The target is ubiquitinyl hydrolase 1 from a viral metagenome.

Target sequence: MSCLFNSLSHFIPENSFVLRQKICDYLLENKPIIDGLDTAFVLSMEQPNYIQQMRSTNTWGGGIEIQCACNLWELRVLVRNDRDHGRIIEFIPLSGKVSKTIRLYWTGGHYEPIRESHLEI

Starting antibody Fv, numbered sequentially along each chain: VH: EVQLLESGGGLVQPGGSLRLSCAASGFTFSKYPMSWVRQAPGKGLEWVSSIGPYDDPTYYADSVKGRFTISRDNSKNTLYLQMNSLRAEDTAVYYCARLPIPILDFYPGEPVWGQGTTVTVSS VL: QAVLTQPASLSASPGASASLTCTLRSGISVGGRHIYWYQQKPGSPPQYLLRYFSDSDKQQGSGVPSRFSGSKDASANAGILLISGLQSEDEADYYCMIWQGSAEVFGGGTKLTVL

This is the structural model for those sequences.
Amino acid sequence: MSCLFNSLSHFIPENSFVLRQKICDYLLENKPIIDGLDTAFVLSMEQPNYIQQMRSTNTWGGGIEIQCACNLWELRVLVRNDRDHGRIIEFIPLSGKVSKTIRLYWTGGHYEPIRESHLEI
Amino acid sequence: EVQLLESGGGLVQPGGSLRLSCAASGFTFSKYPMSWVRQAPGKGLEWVSSIGPYDDPTYYADSVKGRFTISRDNSKNTLYLQMNSLRAEDTAVYYCARLPIPILDFYPGEPVWGQGTTVTVSS
Amino acid sequence: QAVLTQPASLSASPGASASLTCTLRSGISVGGRHIYWYQQKPGSPPQYLLRYFSDSDKQQGSGVPSRFSGSKDASANAGILLISGLQSEDEADYYCMIWQGSAEVFGGGTKLTVL
Repeated sequence: MSCLFNSLSHFIPENSFVLRQKICDYLLENKPIIDGLDTAFVLSMEQPNYIQQMRSTNTWGGGIEIQCACNLWELRVLVRNDRDHGRIIEFIPLSGKVSKTIRLYWTGGHYEPIRESHLEI
Repeated sequence: EVQLLESGGGLVQPGGSLRLSCAASGFTFSKYPMSWVRQAPGKGLEWVSSIGPYDDPTYYADSVKGRFTISRDNSKNTLYLQMNSLRAEDTAVYYCARLPIPILDFYPGEPVWGQGTTVTVSS
Repeated sequence: QAVLTQPASLSASPGASASLTCTLRSGISVGGRHIYWYQQKPGSPPQYLLRYFSDSDKQQGSGVPSRFSGSKDASANAGILLISGLQSEDEADYYCMIWQGSAEVFGGGTKLTVL
């Protein structure tokens, strides 16, 4: 399921498969990604072969991939958690440099595709 | 009720060894990274070591590398710190901590600390 | 250079507010990080108070009164713990913490005195 990567492709001029591969390439660099934590430490909490599994379009993206996108494309990402009374979780590039803000919905099990917000206004 | 209970502290001579234990309950221990943090008398908090959910990877402060070994037994919900070649500057209260993980799909809750166990290294 | 810098002490009157700062070293941006705050009373372990990333992404610790709150001052590259309506039991040491690599990195702590 590519719900997250499809949503990102509305804001980044790449298709969802290419976005997925670029994020996976970034993970291989073992840079700090989330909250200053090294990639190896973060991925130790996940399944074996995490990066190889994430290259498959049958694997769901999550918060690790959102932070990678923030770092790579200077995005501020706001995620609304509909299970938690609409609580917002904010992702900011580790550099602090933000070029664009985007919004996603999280239903408690996966990220849902968003419709283009400028078309809904 | 998340609980962490440290044990194994005591008085030891310089160059000696101690093994600290931390018994965990009230959460799924194998899903969380864990750490040891110490506090020397009258001093602040100092990170000592961290371990991932499955015995790997392990990380150490420069001050303890080569002398301390962090480990865990997920079948016993227990975290360990093997301390060798102890020095006077290792004298501290040692706290076991459950680390929060800021991953969107699951926040494992707030940080949790144990009550601490006292290590005294003295001639 | 210390990664996190906190003033060593701060005094304030009962009923007033105290603003405790936690300044990050140059090269580490406060904007991209959660700032964790802990309270420690003499003879006791540290207790988690709260974490703050933004007004929309924060967490109060269990049982922590709402008079404790977090914020950031981006121009100073600092996290801030605000304690309003100070009470005598708020007299304690306060530590900030951030992640760096695989380490919990703590500030040196601020001793708050309530006079």

All structures and binding effects described here were computed, and none has been tested experimentally.

## Variant 1: VH D105H

VH D105H left predicted binding about the same. In CDR-H3, Asp105 had hydrogen-bonded to target Tyr111, whereas histidine lay against target Ile89. Trading a polar contact for a packing one apparently came out even, and the starting design remained the template.

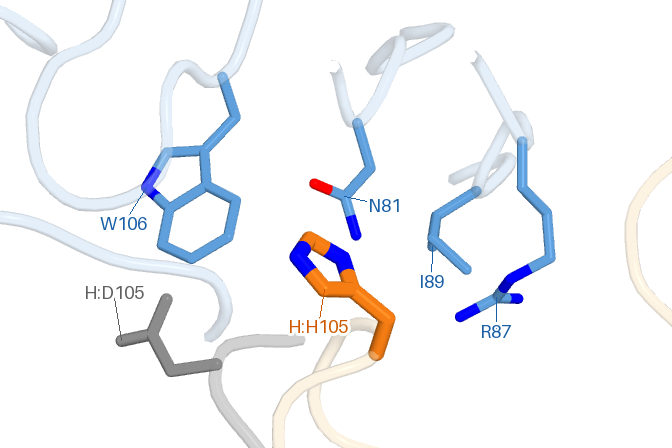
VH D105H near target Asn81, Arg87, Ile89 and Trp106, with the old binder overlaid on the new pose, the old side chain gray, the new one orange and target residues blue. In every panel, a dashed line is a polar contact in that particular model; some don't hold up in repeat predictions, and the text doesn't count them.

## Variant 2: VL G101S

VL G101S was predicted to improve binding and became the template. The CDR-L3 glycine had made main-chain hydrogen bonds with target Gly36 and Asp38, and serine kept only the first. VL Ser102 also left target Phe41. In exchange, VH Tyr59 gained a hydrogen bond and packing with target Asp38, and VH Pro53 reached target Ser44. Serine restricts the backbone more than glycine does, so the benefit may have come from how the loop seated its neighbors.

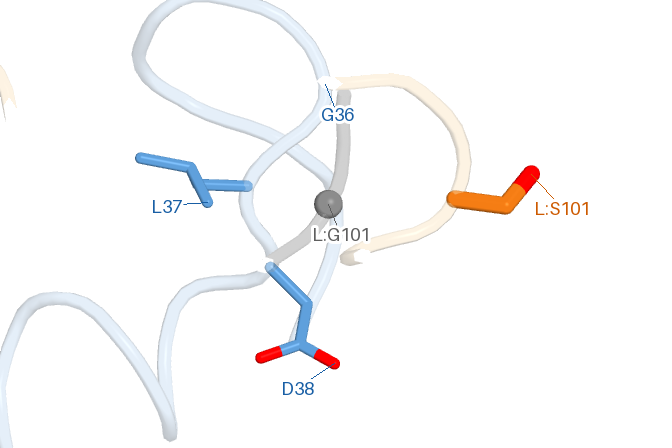
VL G101S beside target Gly36, Leu37 and Asp38.

## Variant 3: VH P57L/VL G32R

The pair VH P57L/VL G32R was predicted to strengthen binding, and both substitutions were carried forward. In CDR-L1, Gly32 had only grazed the target. Arginine formed a salt bridge with target Asp35, packed against Ile92 and hydrogen-bonded to the Leu94 backbone, using both its aliphatic stem and its charged tip.

In CDR-H2, Pro57 had rested on target Ala40, Phe41 and Ser44, while leucine touched only Ala40 in this model. The arginine therefore seemed the likelier contributor, although neither change was tried alone.

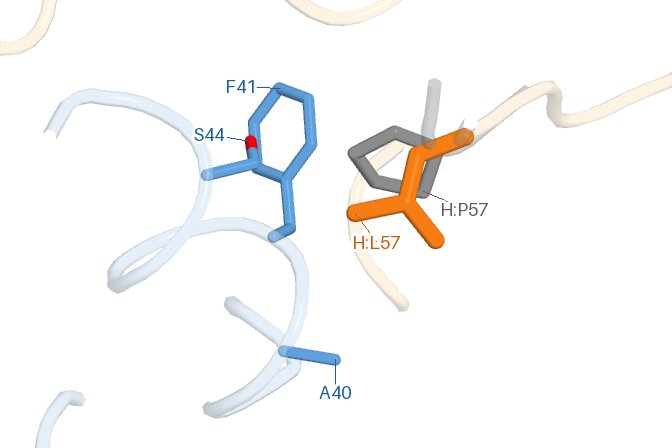
VH P57L with target Ala40, Phe41 and Ser44, the old binder overlaid on the new pose.

## Variant 4: VH F106S/VL D57Y

VH F106S/VL D57Y was predicted to bind worse than the template. In CDR-H3, Phe106 had nestled among target Val79, Ile89, Trp106 and Tyr111, a largely hydrophobic group with which serine made no lasting contact. In CDR-L2, Asp57 had lain against target Ile89 and Glu90 and bonded to the Glu90 backbone, but tyrosine merely brushed Glu90. Both sites lost interactions, so this variant could not apportion the cost.

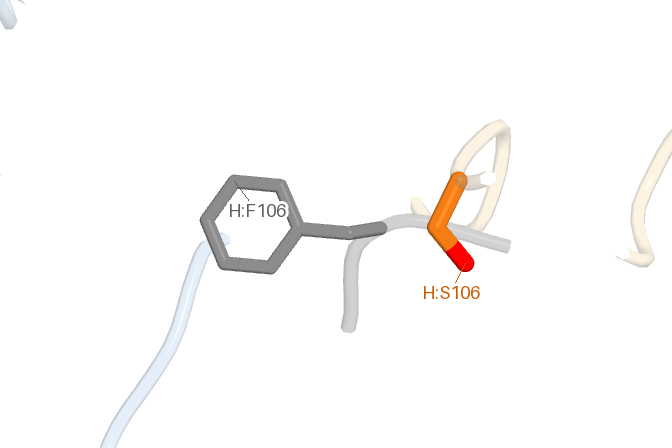
VH F106S, with the old binder overlaid on the new pose.

## Variant 5: VH P33G

Predicted binding was essentially unchanged by VH P33G, which was not kept. The CDR-H1 proline had packed against target Phe41 and Met45, and glycine barely reached Met45. New contacts elsewhere may have compensated: VH Tyr54 met target Pro48, and VL Ser102 gained a hydrogen bond to target Asp38.

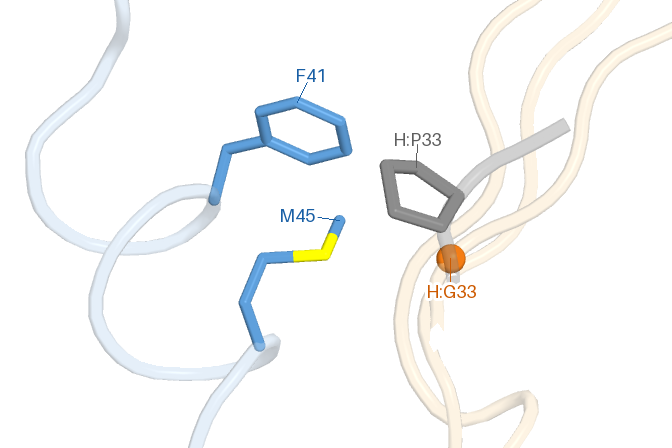
VH P33G beside target Phe41 and Met45.

## Variant 6: VL F53Y/S102A

By the score, VL F53Y/S102A was far inferior to the template. VL Phe53 had packed against target Glu90 and Ile92, yet tyrosine, larger by just a hydroxyl, held no stable contact. VL Ala102 still touched target Phe41 but lacked the serine's hydrogen bonds to the backbone of target Gly36 and Asp38. Contacts thus loosened in both CDR-L2 and CDR-L3, and either loss could have mattered.

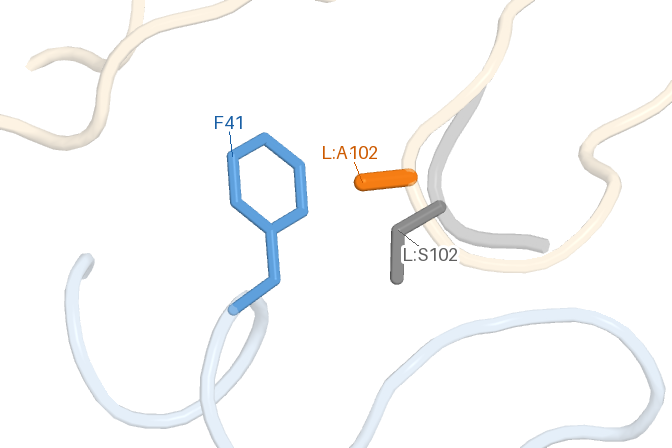
VL S102A with target Phe41, the old binder overlaid on the new pose.

## Variant 7: VL S54R

VL S54R was predicted to impair binding severely. The serine had hydrogen-bonded to target Glu90. Arginine looked better connected, with a salt bridge to Glu90, a bond to its backbone and packing against target Ile92. However, VL Phe53 lost both of those target residues, and VL Arg32 lost Ile92. The long side chain probably displaced neighbors whose contacts were worth more than its own.

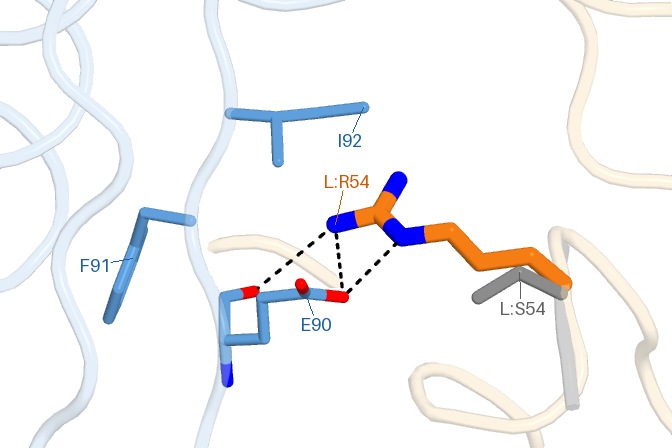
VL S54R with target Glu90, Phe91 and Ile92, the old binder overlaid on the new pose.

## Variant 8: VL D57Y

On its own, VL D57Y was predicted to bind far worse. The aspartate's packing against target Ile89 and Glu90 disappeared along with its bond to the Glu90 backbone, and tyrosine found no steady partner. VL Arg32 and Phe53 also lost contacts along this stretch. A short polar side chain seemed to fit beside the target strand where a bulky ring did not. This substitution could account for the decline in variant 4, leaving the cost of VH F106S uncertain.

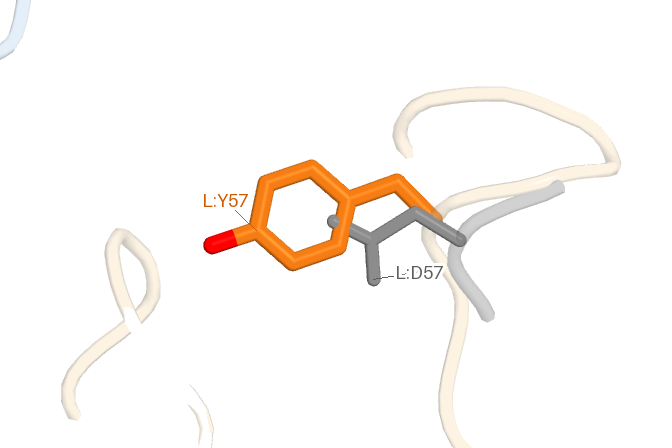
VL D57Y, with the old binder overlaid on the new pose.

## Variant 9: VL F53R/S102N

Combining VL F53R/S102N was predicted to weaken binding. Despite its complementary charge, VL Arg53 only skimmed target Glu90 and did not replace the phenylalanine's packing on target Ile92. VL Asn102 engaged target Asp38 more fully and retained Phe41, but gave up the main-chain bond to Gly36. Hydrogen bonds from VH Tyr59 to target Asp38 and from VL Ser54 to target Glu90 were lost too. As in variant 6, the two positions could not be separated.

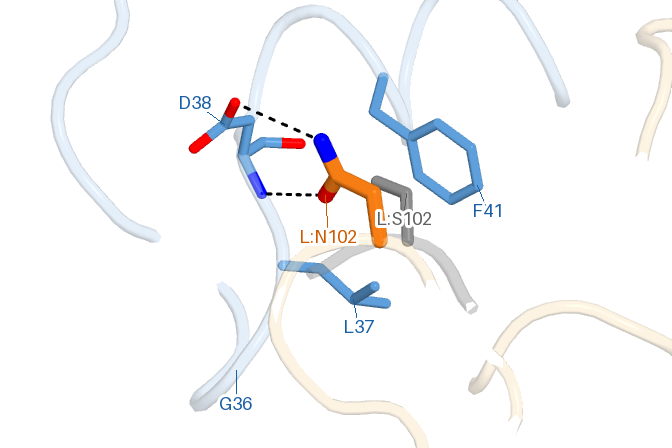
VL S102N with target Gly36, Leu37, Asp38 and Phe41, the old binder overlaid on the new pose.

## Variant 10: VH I101W/VL G31L

VH I101W/VL G31L was predicted to bind much worse. VH Ile101 had sat against target Leu37 and Phe41, whereas tryptophan lay on Phe41 and Met45. Around it, VH Pro33, Leu57 and Tyr59 lost contacts with target Phe41, Ala40 and Asp38, respectively, suggesting that the indole crowded this patch. VL Leu31 lost the glycine's slight touch on target Ile92 and may have carried its own penalty.

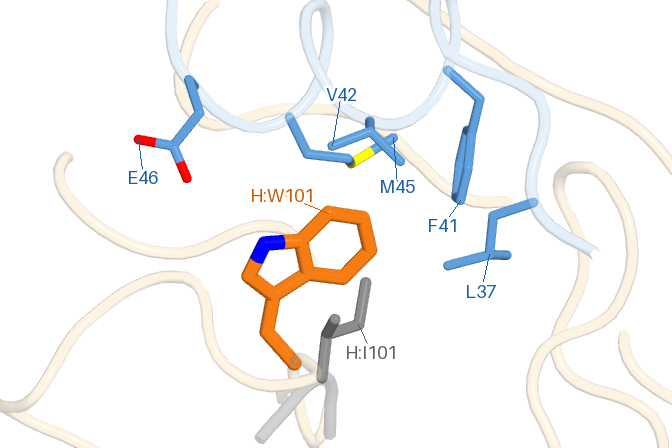
VH I101W among target Leu37, Phe41, Val42, Met45 and Glu46.

## Variant 11: VH G52E

VH G52E was far inferior by the score. The CDR-H2 glycine had sat just within reach of target Phe41 and Ser44. The variant could not be placed reliably on the target, so its contacts were unknown. Plausibly, there was too little room beside the target helix for a long, charged side chain.

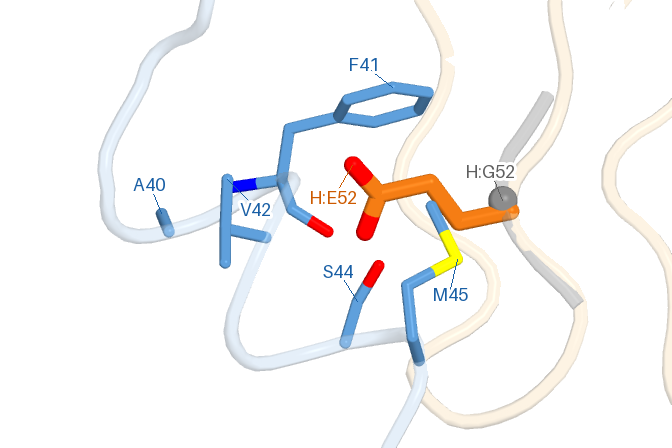
VH G52E laid onto the template's pose, with target Ala40, Phe41, Val42, Ser44 and Met45.

## Variant 12: VH P102I

With VH P102I, the Fv was predicted to bind worse. Proline had only grazed target Ile89, and isoleucine only grazed target Ile34, so direct contacts explained little. The proline may instead have shaped CDR-H3. Consistent with a shift, VH Ile101 left target Phe41 while VH Leu104 picked up target Gly63 and Phe91.

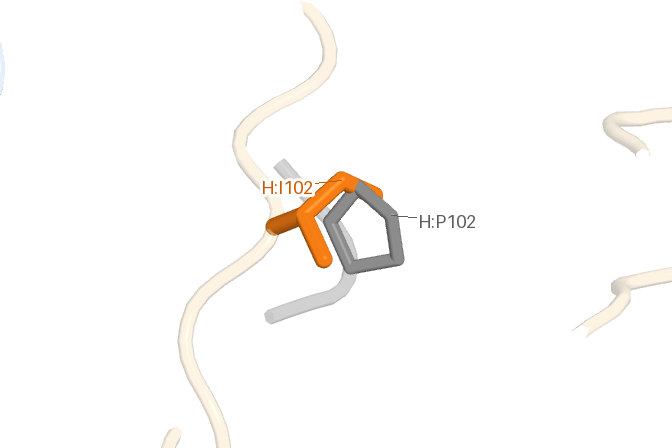
The site of VH P102I in close-up.

## Variant 13: VL S56V

VL S56V was predicted to bind better and became the new template. The CDR-L2 serine had lightly touched target Arg76, Ile88 and Glu90. Valine did likewise and also approached target Leu78, while VL Arg32 gained packing against target Asp35. A small hydrophobic group may suit the nearby leucine and isoleucine, but such faint contacts did not clearly explain the gain.

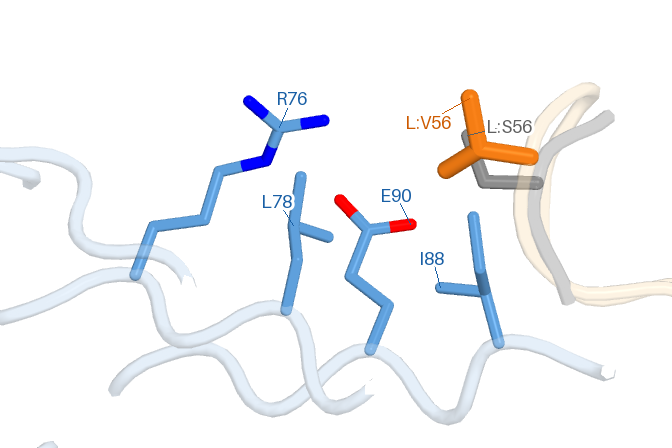
VL S56V near target Arg76, Leu78, Ile88 and Glu90.

## Variant 14: VH F106Q/VL S101Y

VH F106Q/VL S101Y was predicted to impair binding. In this template, VH Phe106 packed among target Gly63, Ile66, Ile89, Phe91 and Trp106, and its backbone bonded to target Asn81. Glutamine retained only Trp106. VL Tyr101 kept the main-chain bond to target Gly36 and added contacts with Asp38, although VH Ile101 and VL Trp99 both lost target Leu37. Removing the ring from a hydrophobic pocket was a plausible cause, but the tyrosine may have contributed.

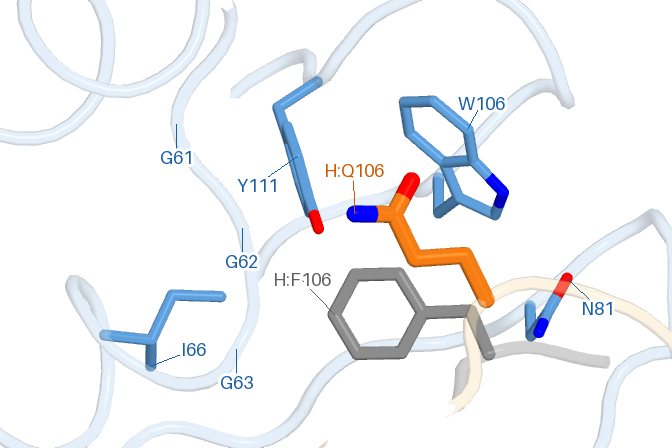
VH F106Q among target Gly61, Gly62, Gly63, Ile66, Asn81, Trp106 and Tyr111.

## What the predictions favor

Variant 13 ranked highest and was predicted to bind far better than the start. It carried VH P57L and VL G32R/S56V/G101S.

Its sequence: VH: EVQLLESGGGLVQPGGSLRLSCAASGFTFSKYPMSWVRQAPGKGLEWVSSIGPYDDLTYYADSVKGRFTISRDNSKNTLYLQMNSLRAEDTAVYYCARLPIPILDFYPGEPVWGQGTTVTVSS VL: QAVLTQPASLSASPGASASLTCTLRSGISVGRRHIYWYQQKPGSPPQYLLRYFSDVDKQQGSGVPSRFSGSKDASANAGILLISGLQSEDEADYYCMIWQSSAEVFGGGTKLTVL

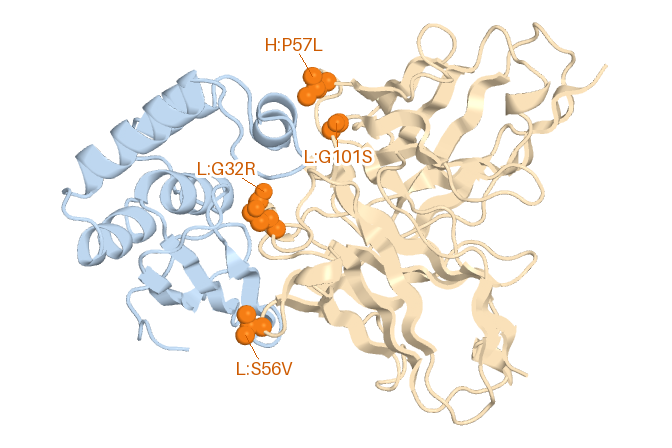
The whole final complex, with the target pale blue, the binder pale orange and side chains that differ from the start as orange spheres.

The predictions favor hydrophobic cover over target Leu37, Phe41 and Met45, supplied here by VH Pro33, Leu57, Ile101 and Leu104 and VL Trp99, though VH Pro33 was dispensable. VH Phe106 filled a second hydrophobic site near target Ile89, Phe91 and Trp106. An aromatic ring looks suitable there, but its contribution was never isolated.

At the target loop from Asp35 to Asp38, they favor polar partners: serines at VL 101 and 102 bonding to the backbone, VH Tyr59 bonding to Asp38, and probably arginine at VL 32 pairing with Asp35. Along target Ile88 to Ile92, they favor a close-fitting CDR-L2, with phenylalanine at VL 53, short hydrogen-bonding side chains at VL 54 and 57, and valine at VL 56.

They disfavor arginine at VL 54, tyrosine at VL 57, glutamate at VH 52 and isoleucine in place of VH Pro102. Extra bulk at these positions looks risky, and even a new salt bridge may not pay if it costs neighboring residues their packing.